User: The target is a DUF1540 domain-containing protein from Clostridium, possibly one domain of it: MTKLKCDACSCAYNNDYYCCIDSIQVGGREATHKSSTCCDSFAEKSGAMSNSNQRSNPEMVVGCEATNCVYNANHKCDASEICISGDHACKPRETECATFHCK

The starting binder is an antibody Fv: VH: EVQLVESGGGVVQPGRSLRLSCAASEFTSGNYAMHWVRQAPGKGLEWVALIPPGVGVKYYADSVKGRFTISRDNSKNTLYLQMNSLRAEDTAVYYCARKRNEYYISYRYMDVWGQGTTVTVSS VL: EIVMTQSPAFMSATPGDKVNISCKASQDIYRSVNWYQQKPGEAAIFIIQEADLLRPGISPRFSGSGYGTDFTLTINNIESEDAAYYFCLQTDDNAFTFGGGTKVEIK

Where do they meet?

Expert: All structures and binding effects here are computed, not measured. H: and L: mark the antibody's heavy and light chains, each numbered sequentially, and unprefixed residues are the target's.

CDR-H3 lies against strand residues Ser23, Gln25, Val61 and Gly63, and hydrogen-bonds to the loop from Asp40 to Phe42. CDR-H2 reaches Tyr13 and Glu44. The light chain faces charged patches at Arg29, Glu30, Lys91 and Arg93. Each candidate is built on and compared with the template, the best design so far.

User: What does threonine in place of L:Asp92 do?

Expert: It is predicted to be harmless but no help, so the template stays. This CDR-L3 aspartate forms salt bridges with Lys91 and Arg93, whereas neutral threonine only grazes Arg93. New hydrogen bonds, from H:Tyr109 to Glu65 and from L:Asn94 to the Phe42 backbone, may offset the loss.

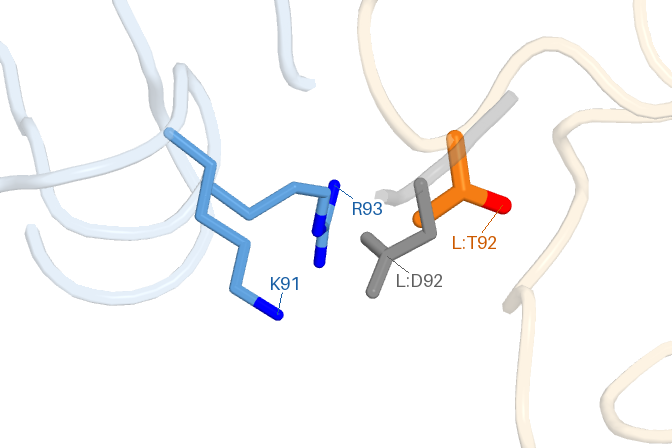
Threonine in place of L:Asp92 near Lys91 and Arg93, with the old side chain gray, the new one orange and target residues blue. These views use one predicted model apiece and draw its polar contacts as dashes; the text follows the consensus of the predictions, so the two can differ.

User: And glutamate in place of H:Tyr103?

Expert: Predicted affinity rises sharply, and this candidate becomes the template. In CDR-H3, the tyrosine's packing against Ser23 and Val61 gives way to a hydrogen bond from the glutamate's backbone to Ser23. Neighboring H:Tyr104 gains contact with Ile24, and H:Val55 makes a backbone bond with Ser46. Removing the ring may let the loop settle better against the strand.

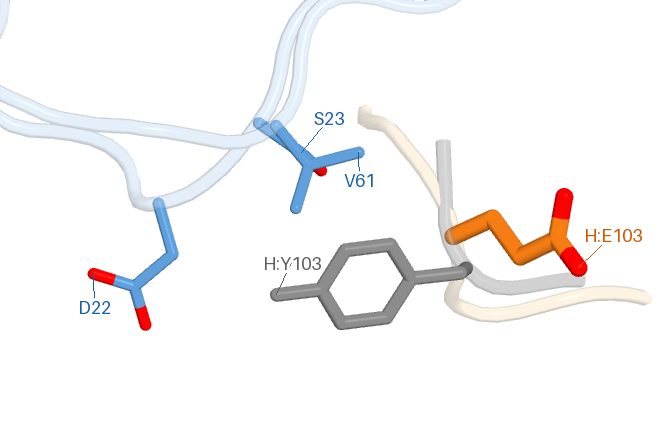
Glutamate in place of H:Tyr103, with Asp22, Ser23 and Val61.

User: What about phenylalanine in place of H:Tyr104, with glycine in place of L:Tyr30?

Expert: The pair is computed to be strongly unfavorable. H:Tyr104 rests on Ile24 and Gln25, while phenylalanine covers Gln25, Val61 through Gly63, and Lys76. In CDR-L1, however, glycine removes the ring lying against Arg93. That loss may outweigh the broader packing, though the two effects are not separated.

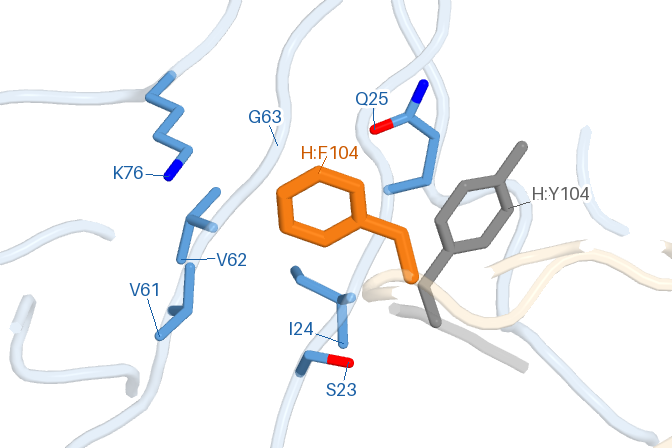
Phenylalanine in place of H:Tyr104, with Ser23 through Gln25, Val61 through Gly63, and Lys76.

User: Aspartate in place of H:Tyr109, plus glutamate in place of L:Asp92?

Expert: This candidate is much less likely to bind, by the model. Glutamate keeps the salt bridges to Lys91 and Arg93, though a backbone bond to Lys91 goes. In CDR-H3, the tyrosine leans on Asp40 and hydrogen-bonds to it, while aspartate finds no lasting partner. An acid plausibly suits that acidic neighborhood poorly.

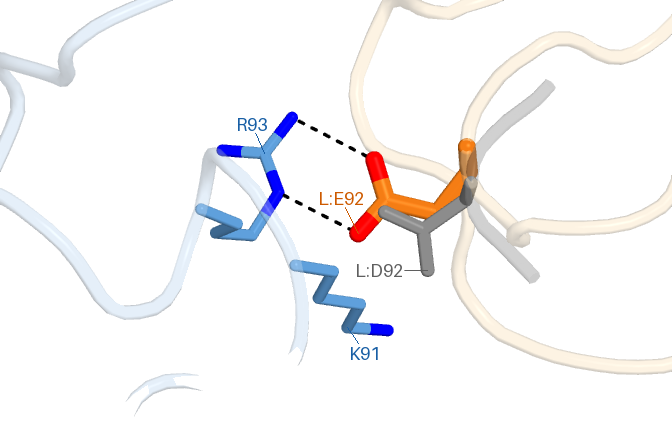
Glutamate in place of L:Asp92, with Lys91 and Arg93.

User: How does threonine in place of H:Ser106 fare?

Expert: It is predicted to be very harmful. This CDR-H3 serine sits against Asp40 and hydrogen-bonds to its backbone. Threonine hardly reaches Asp40, and H:Tyr109 loses its own bond to that residue. Since both side chains carry a hydroxyl, the added methyl probably upsets a close fit.

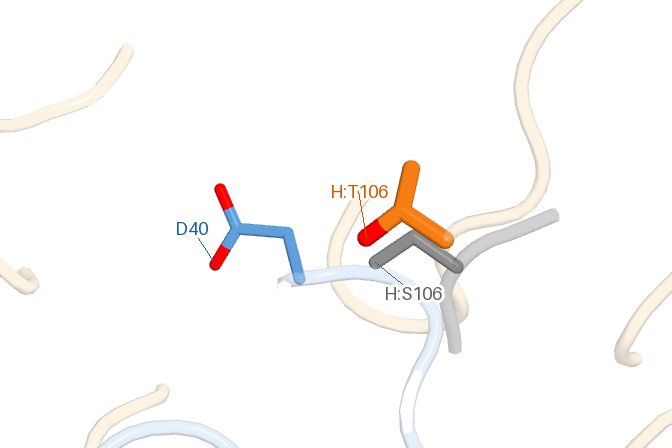
Threonine in place of H:Ser106, with Asp40.

User: And aspartate in place of H:Tyr107?

Expert: Predicted affinity falls steeply. The CDR-H3 tyrosine spans Ala43 and Pro92, whereas aspartate holds no stable contact, and the bond from H:Glu103 to Ser23 also disappears. A short, charged side chain seems a poor substitute for a ring against these nonpolar residues.

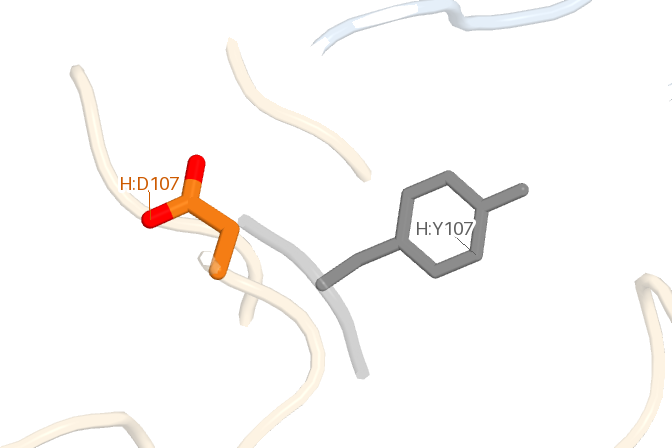
Aspartate in place of H:Tyr107, with the old binder overlaid on the new pose and no target residue near enough to draw.

User: What of arginine in place of H:Tyr104 and glycine in place of H:Ser106?

Expert: The predicted effect is strongly negative. Arginine merely brushes Gln25 and Glu65 instead of resting on Ile24 and Gln25, and glycine gives up the serine's hydrogen bond to Asp40. CDR-H3 also loses contacts with Ile21 and Ser23, so it appears to loosen on both strand and loop. Either mutation could be responsible.

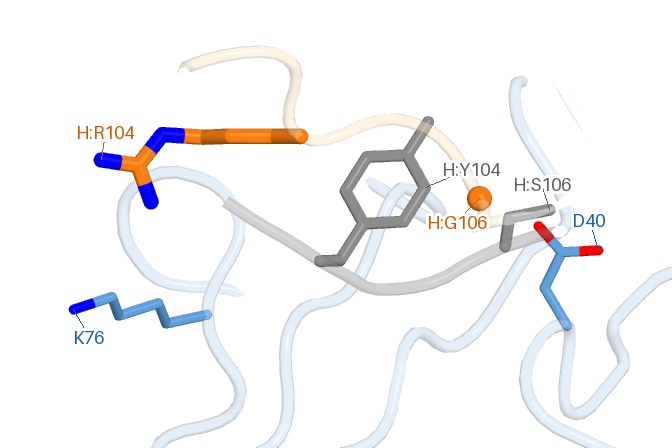
Arginine in place of H:Tyr104 and glycine in place of H:Ser106, with Asp40 and Lys76, the old binder overlaid on the new pose.

User: Leucine in place of H:Gly56?

Expert: Predicted affinity is about unchanged, and the template keeps glycine. This CDR-H2 position only skims Ala12, Glu44 and Ser46, while leucine settles against Met49. The pose shifts, trading backbone bonds at H:Val55 and H:Val57 for packing against Tyr13 and Ala12. The gains and losses may cancel.

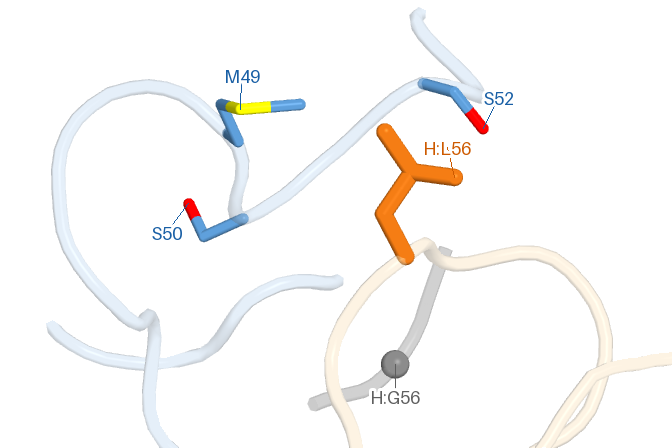
Leucine in place of H:Gly56, with Met49, Ser50 and Ser52, the old binder overlaid on the new pose.

User: What about alanine in place of H:Tyr59, with phenylalanine in place of H:Tyr104?

Expert: Together they are predicted to be very harmful. Phenylalanine again leaves Ile24 and reaches Val61, Gly63 and Lys76. Alanine cannot supply the CDR-H2 tyrosine's hydrogen bond to Glu44 and makes no lasting contact. That missing anchor is a plausible cause, but it is not tested alone.

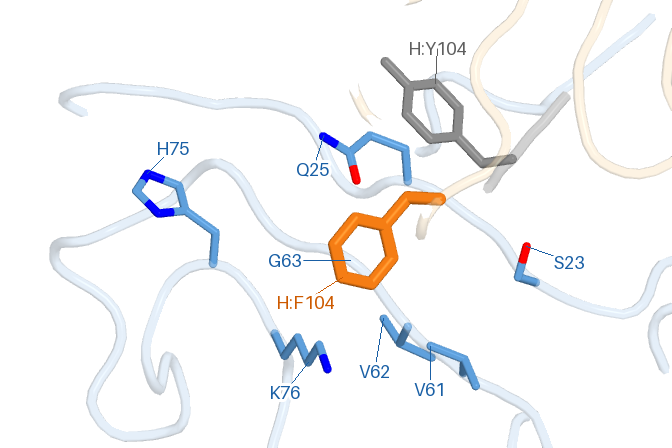
Phenylalanine in place of H:Tyr104, with residues including Gln25, Val61, Gly63 and Lys76.

User: Leucine in place of H:Ile105, plus asparagine in place of H:Tyr107?

Expert: By the model, this candidate is far less likely to bind. Leucine preserves the isoleucine's contact with Ile21 and its backbone bond to Ser41. Asparagine loses the ring's packing on Ala43 and Pro92, only skimming Asp40 through Phe42, and the pose shifts. The contacts point more toward the missing ring than toward leucine.

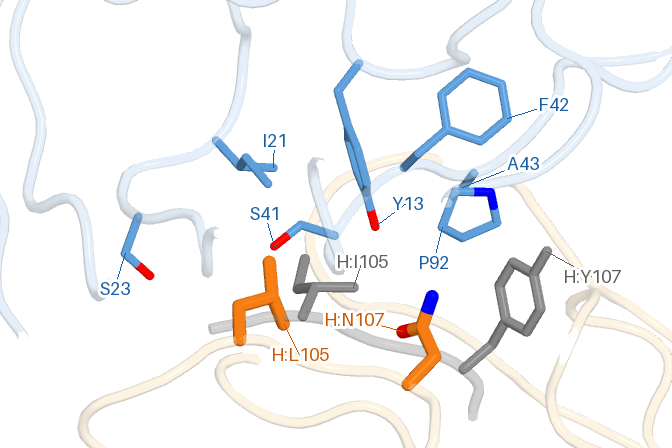
Leucine in place of H:Ile105 and asparagine in place of H:Tyr107, with residues including Ile21, Ser41, Ala43 and Pro92.

User: And serine in place of both H:Gly56 and H:Tyr59?

Expert: That is computed to be highly unfavorable. H:Ser56 stays at the margin, near Met49 and Ser50, while H:Ser59 loses the hydrogen bond to Glu44, presumably because its hydroxyl cannot reach as far. CDR-H2 also loses backbone bonds to Glu44 and Ser46. Neither mutation is isolated here.

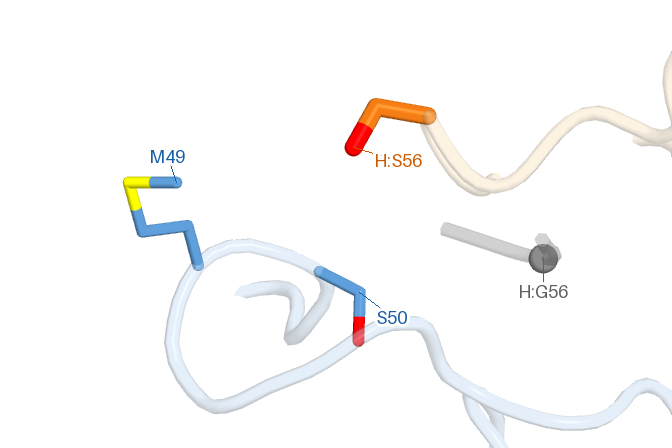
Serine in place of H:Gly56, with Met49 and Ser50, the old binder overlaid on the new pose.

User: What about valine in place of H:Ile105, with asparagine in place of H:Tyr107?

Expert: The predicted effect is negative. Valine retains the Ile21 and Ser41 contacts, but asparagine again fails to replace the ring's packing, and the pose moves. The drop is smaller than with leucine, suggesting that valine's isoleucine-like branching fits better alongside this asparagine, although their direct contacts look alike.

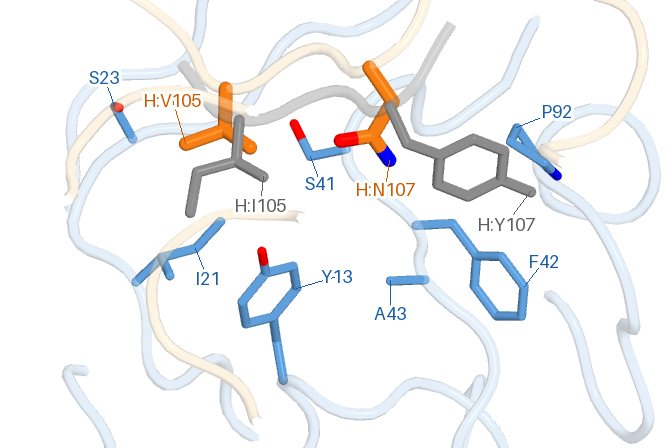
Valine in place of H:Ile105 and asparagine in place of H:Tyr107, with residues including Ile21, Ser41, Phe42 and Pro92.

User: Methionine in place of H:Pro52?

Expert: Predicted affinity falls. Both residues touch Ala43, so the direct contact does not explain it. The pose shifts and the backbone bonds to Glu44 and Ser46 go, which suggests that rigid proline helps shape CDR-H2.

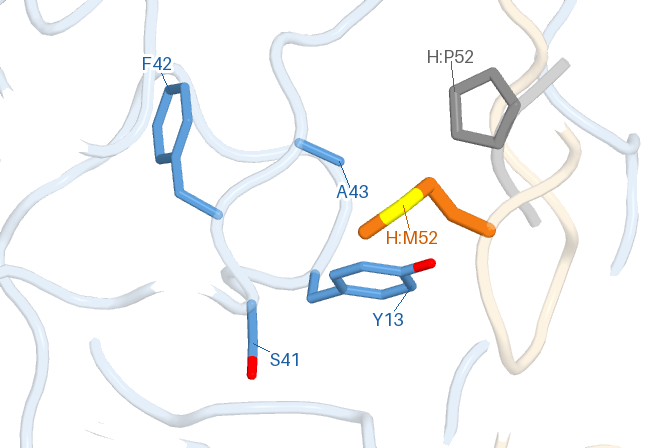
Methionine in place of H:Pro52, with Tyr13 and Ser41 through Ala43.

User: What about phenylalanine in place of H:Tyr104, with tyrosine in place of L:Ser32?

Expert: The pair is predicted to be helpful, and both mutations join H:Glu103 in the template. Phenylalanine keeps Ile24 and Gln25 while adding Ser23, Val61 through Gly63, and Lys76. In CDR-L1, serine has no stable partner, but tyrosine lies against Arg93. The pose shifts, with H:Val55 gaining Tyr13 and losing its bond to Ser46. Broader aromatic packing may explain the gain, though neither mutation can be credited alone.

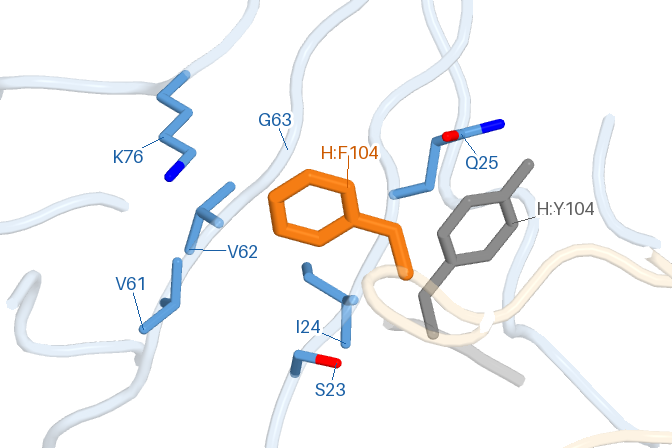
Phenylalanine in place of H:Tyr104, with Ser23 through Gln25, Val61 through Gly63, and Lys76.

User: Arginine in place of H:Asn31, plus valine in place of L:Ile29?

Expert: Predicted affinity falls sharply. In CDR-H1, arginine turns faint contacts into a salt bridge with Asp22 and a hydrogen bond to Ser23. In CDR-L1, valine loses a slight contact with Arg93, and elsewhere L:Asp93 comes off Lys91. These changes do not account for so large a drop.

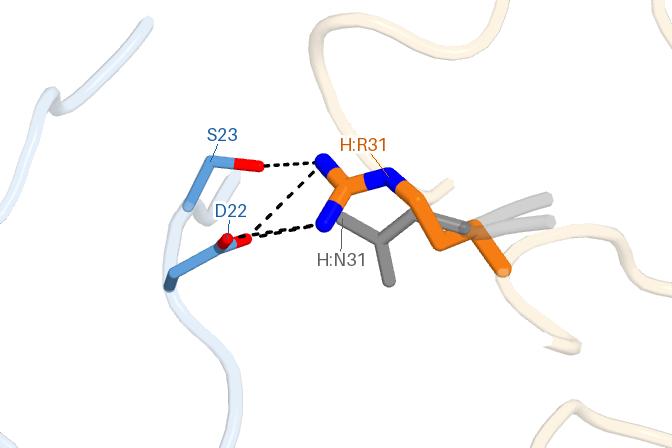
Arginine in place of H:Asn31, with Asp22 and Ser23.

User: And isoleucine in place of H:Tyr107?

Expert: It is computed to be very unfavorable. In the current template, the tyrosine rests on Ser41 and hydrogen-bonds to its backbone. Isoleucine only grazes Asp40 and Phe42, and H:Ile105 also loses its packing against Ser41. Hydrophobicity alone is apparently not enough here.

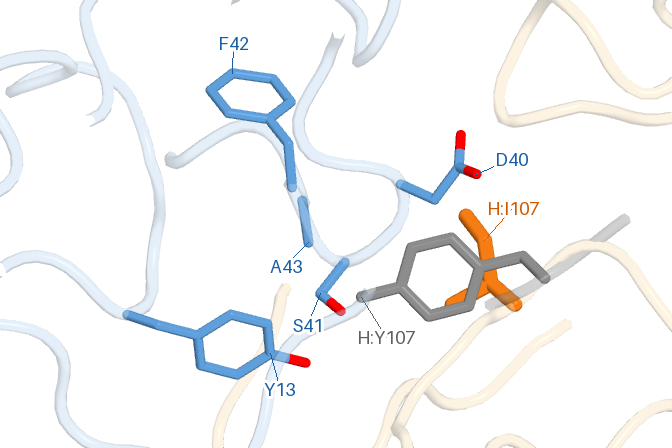
Isoleucine in place of H:Tyr107, with Tyr13 and Asp40 through Ala43.

User: How does asparagine in place of H:Gly56 fare?

Expert: The predicted effect is roughly neutral, so the template stands. Glycine brushes Met49, and asparagine makes similarly faint contacts with Ser46 and Ala48 through Ser50, while H:Val55 loses Met49. The position seems peripheral enough to accept different side chains.

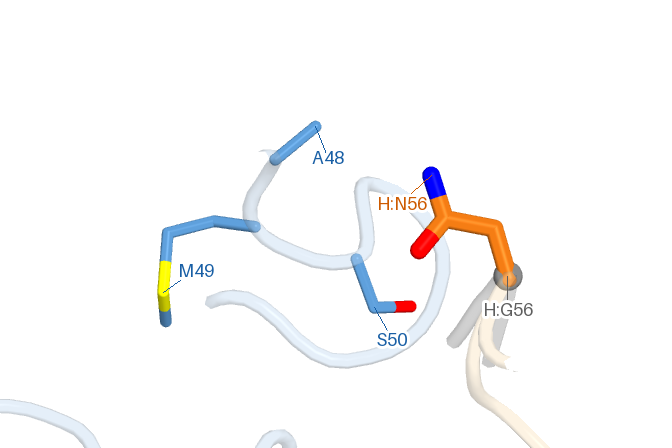
Asparagine in place of H:Gly56, with Ala48, Met49 and Ser50.

User: And tryptophan in place of H:Tyr107?

Expert: The model makes this candidate much less likely to bind. Tryptophan contacts Tyr13, Ser41 and Ala43, and hydrogen-bonds to the backbone of Phe42 instead of Ser41. Meanwhile, the light chain loses its salt bridge to Glu30 and some packing on Lys91 and Pro92. The larger ring may fit locally at the light chain's expense.

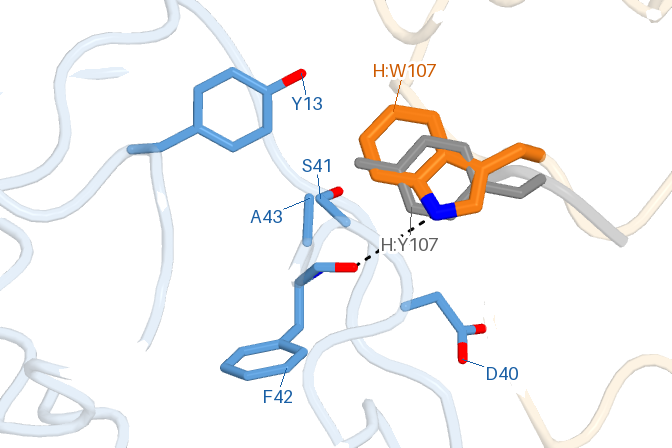
Tryptophan in place of H:Tyr107, with Tyr13 and Asp40 through Ala43.

User: Which design comes out best overall?

Expert: The one carrying H:Glu103, H:Phe104 and L:Tyr32. Its interface is modelled with confidence, and its predicted binding is far better than the start's: VH: EVQLVESGGGVVQPGRSLRLSCAASEFTSGNYAMHWVRQAPGKGLEWVALIPPGVGVKYYADSVKGRFTISRDNSKNTLYLQMNSLRAEDTAVYYCARKRNEEFISYRYMDVWGQGTTVTVSS VL: EIVMTQSPAFMSATPGDKVNISCKASQDIYRYVNWYQQKPGEAAIFIIQEADLLRPGISPRFSGSGYGTDFTLTINNIESEDAAYYFCLQTDDNAFTFGGGTKVEIK

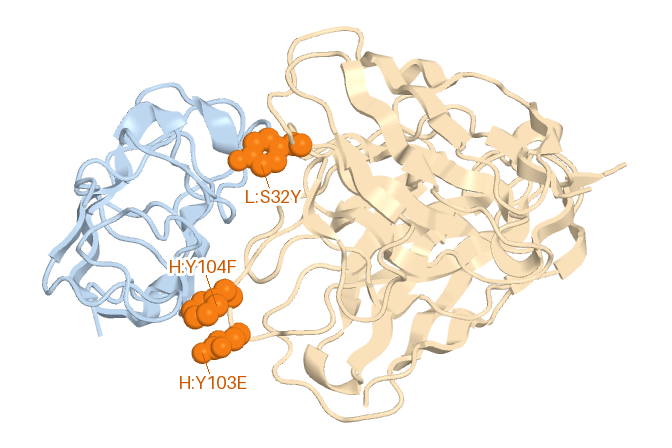
The whole final complex, with the target pale blue, the binder pale orange and side chains that differ from the start as orange spheres.

User: What does this target want from a binder?

Expert: The predictions favor a CDR-H3 that holds both the strands and the Asp40 loop. In the best design, H:Glu103 bonds to Ser23 and pairs with Lys76, H:Phe104 lays a ring across the strands, H:Ile105 gives Ile21 a hydrophobic partner, and H:Arg108 pairs with Asp40. They also favor small H:Ser106 and tyrosine at H:107, where every candidate with a replacement fares worse.

Around that core, they favor keeping H:Pro52 and probably H:Tyr59 and H:Tyr109. The preferred light chain sets L:Tyr30 and L:Tyr32 against Arg93 and offers acids to Arg29. H:Gly56 tolerates leucine or asparagine, and L:Asp92 tolerates threonine in the starting design.

The predictions argue against stripping the rings that face Gln25, Glu44 or Arg93, adding bulk at H:106 or H:107, and valuing a new local contact without checking the rest of the interface.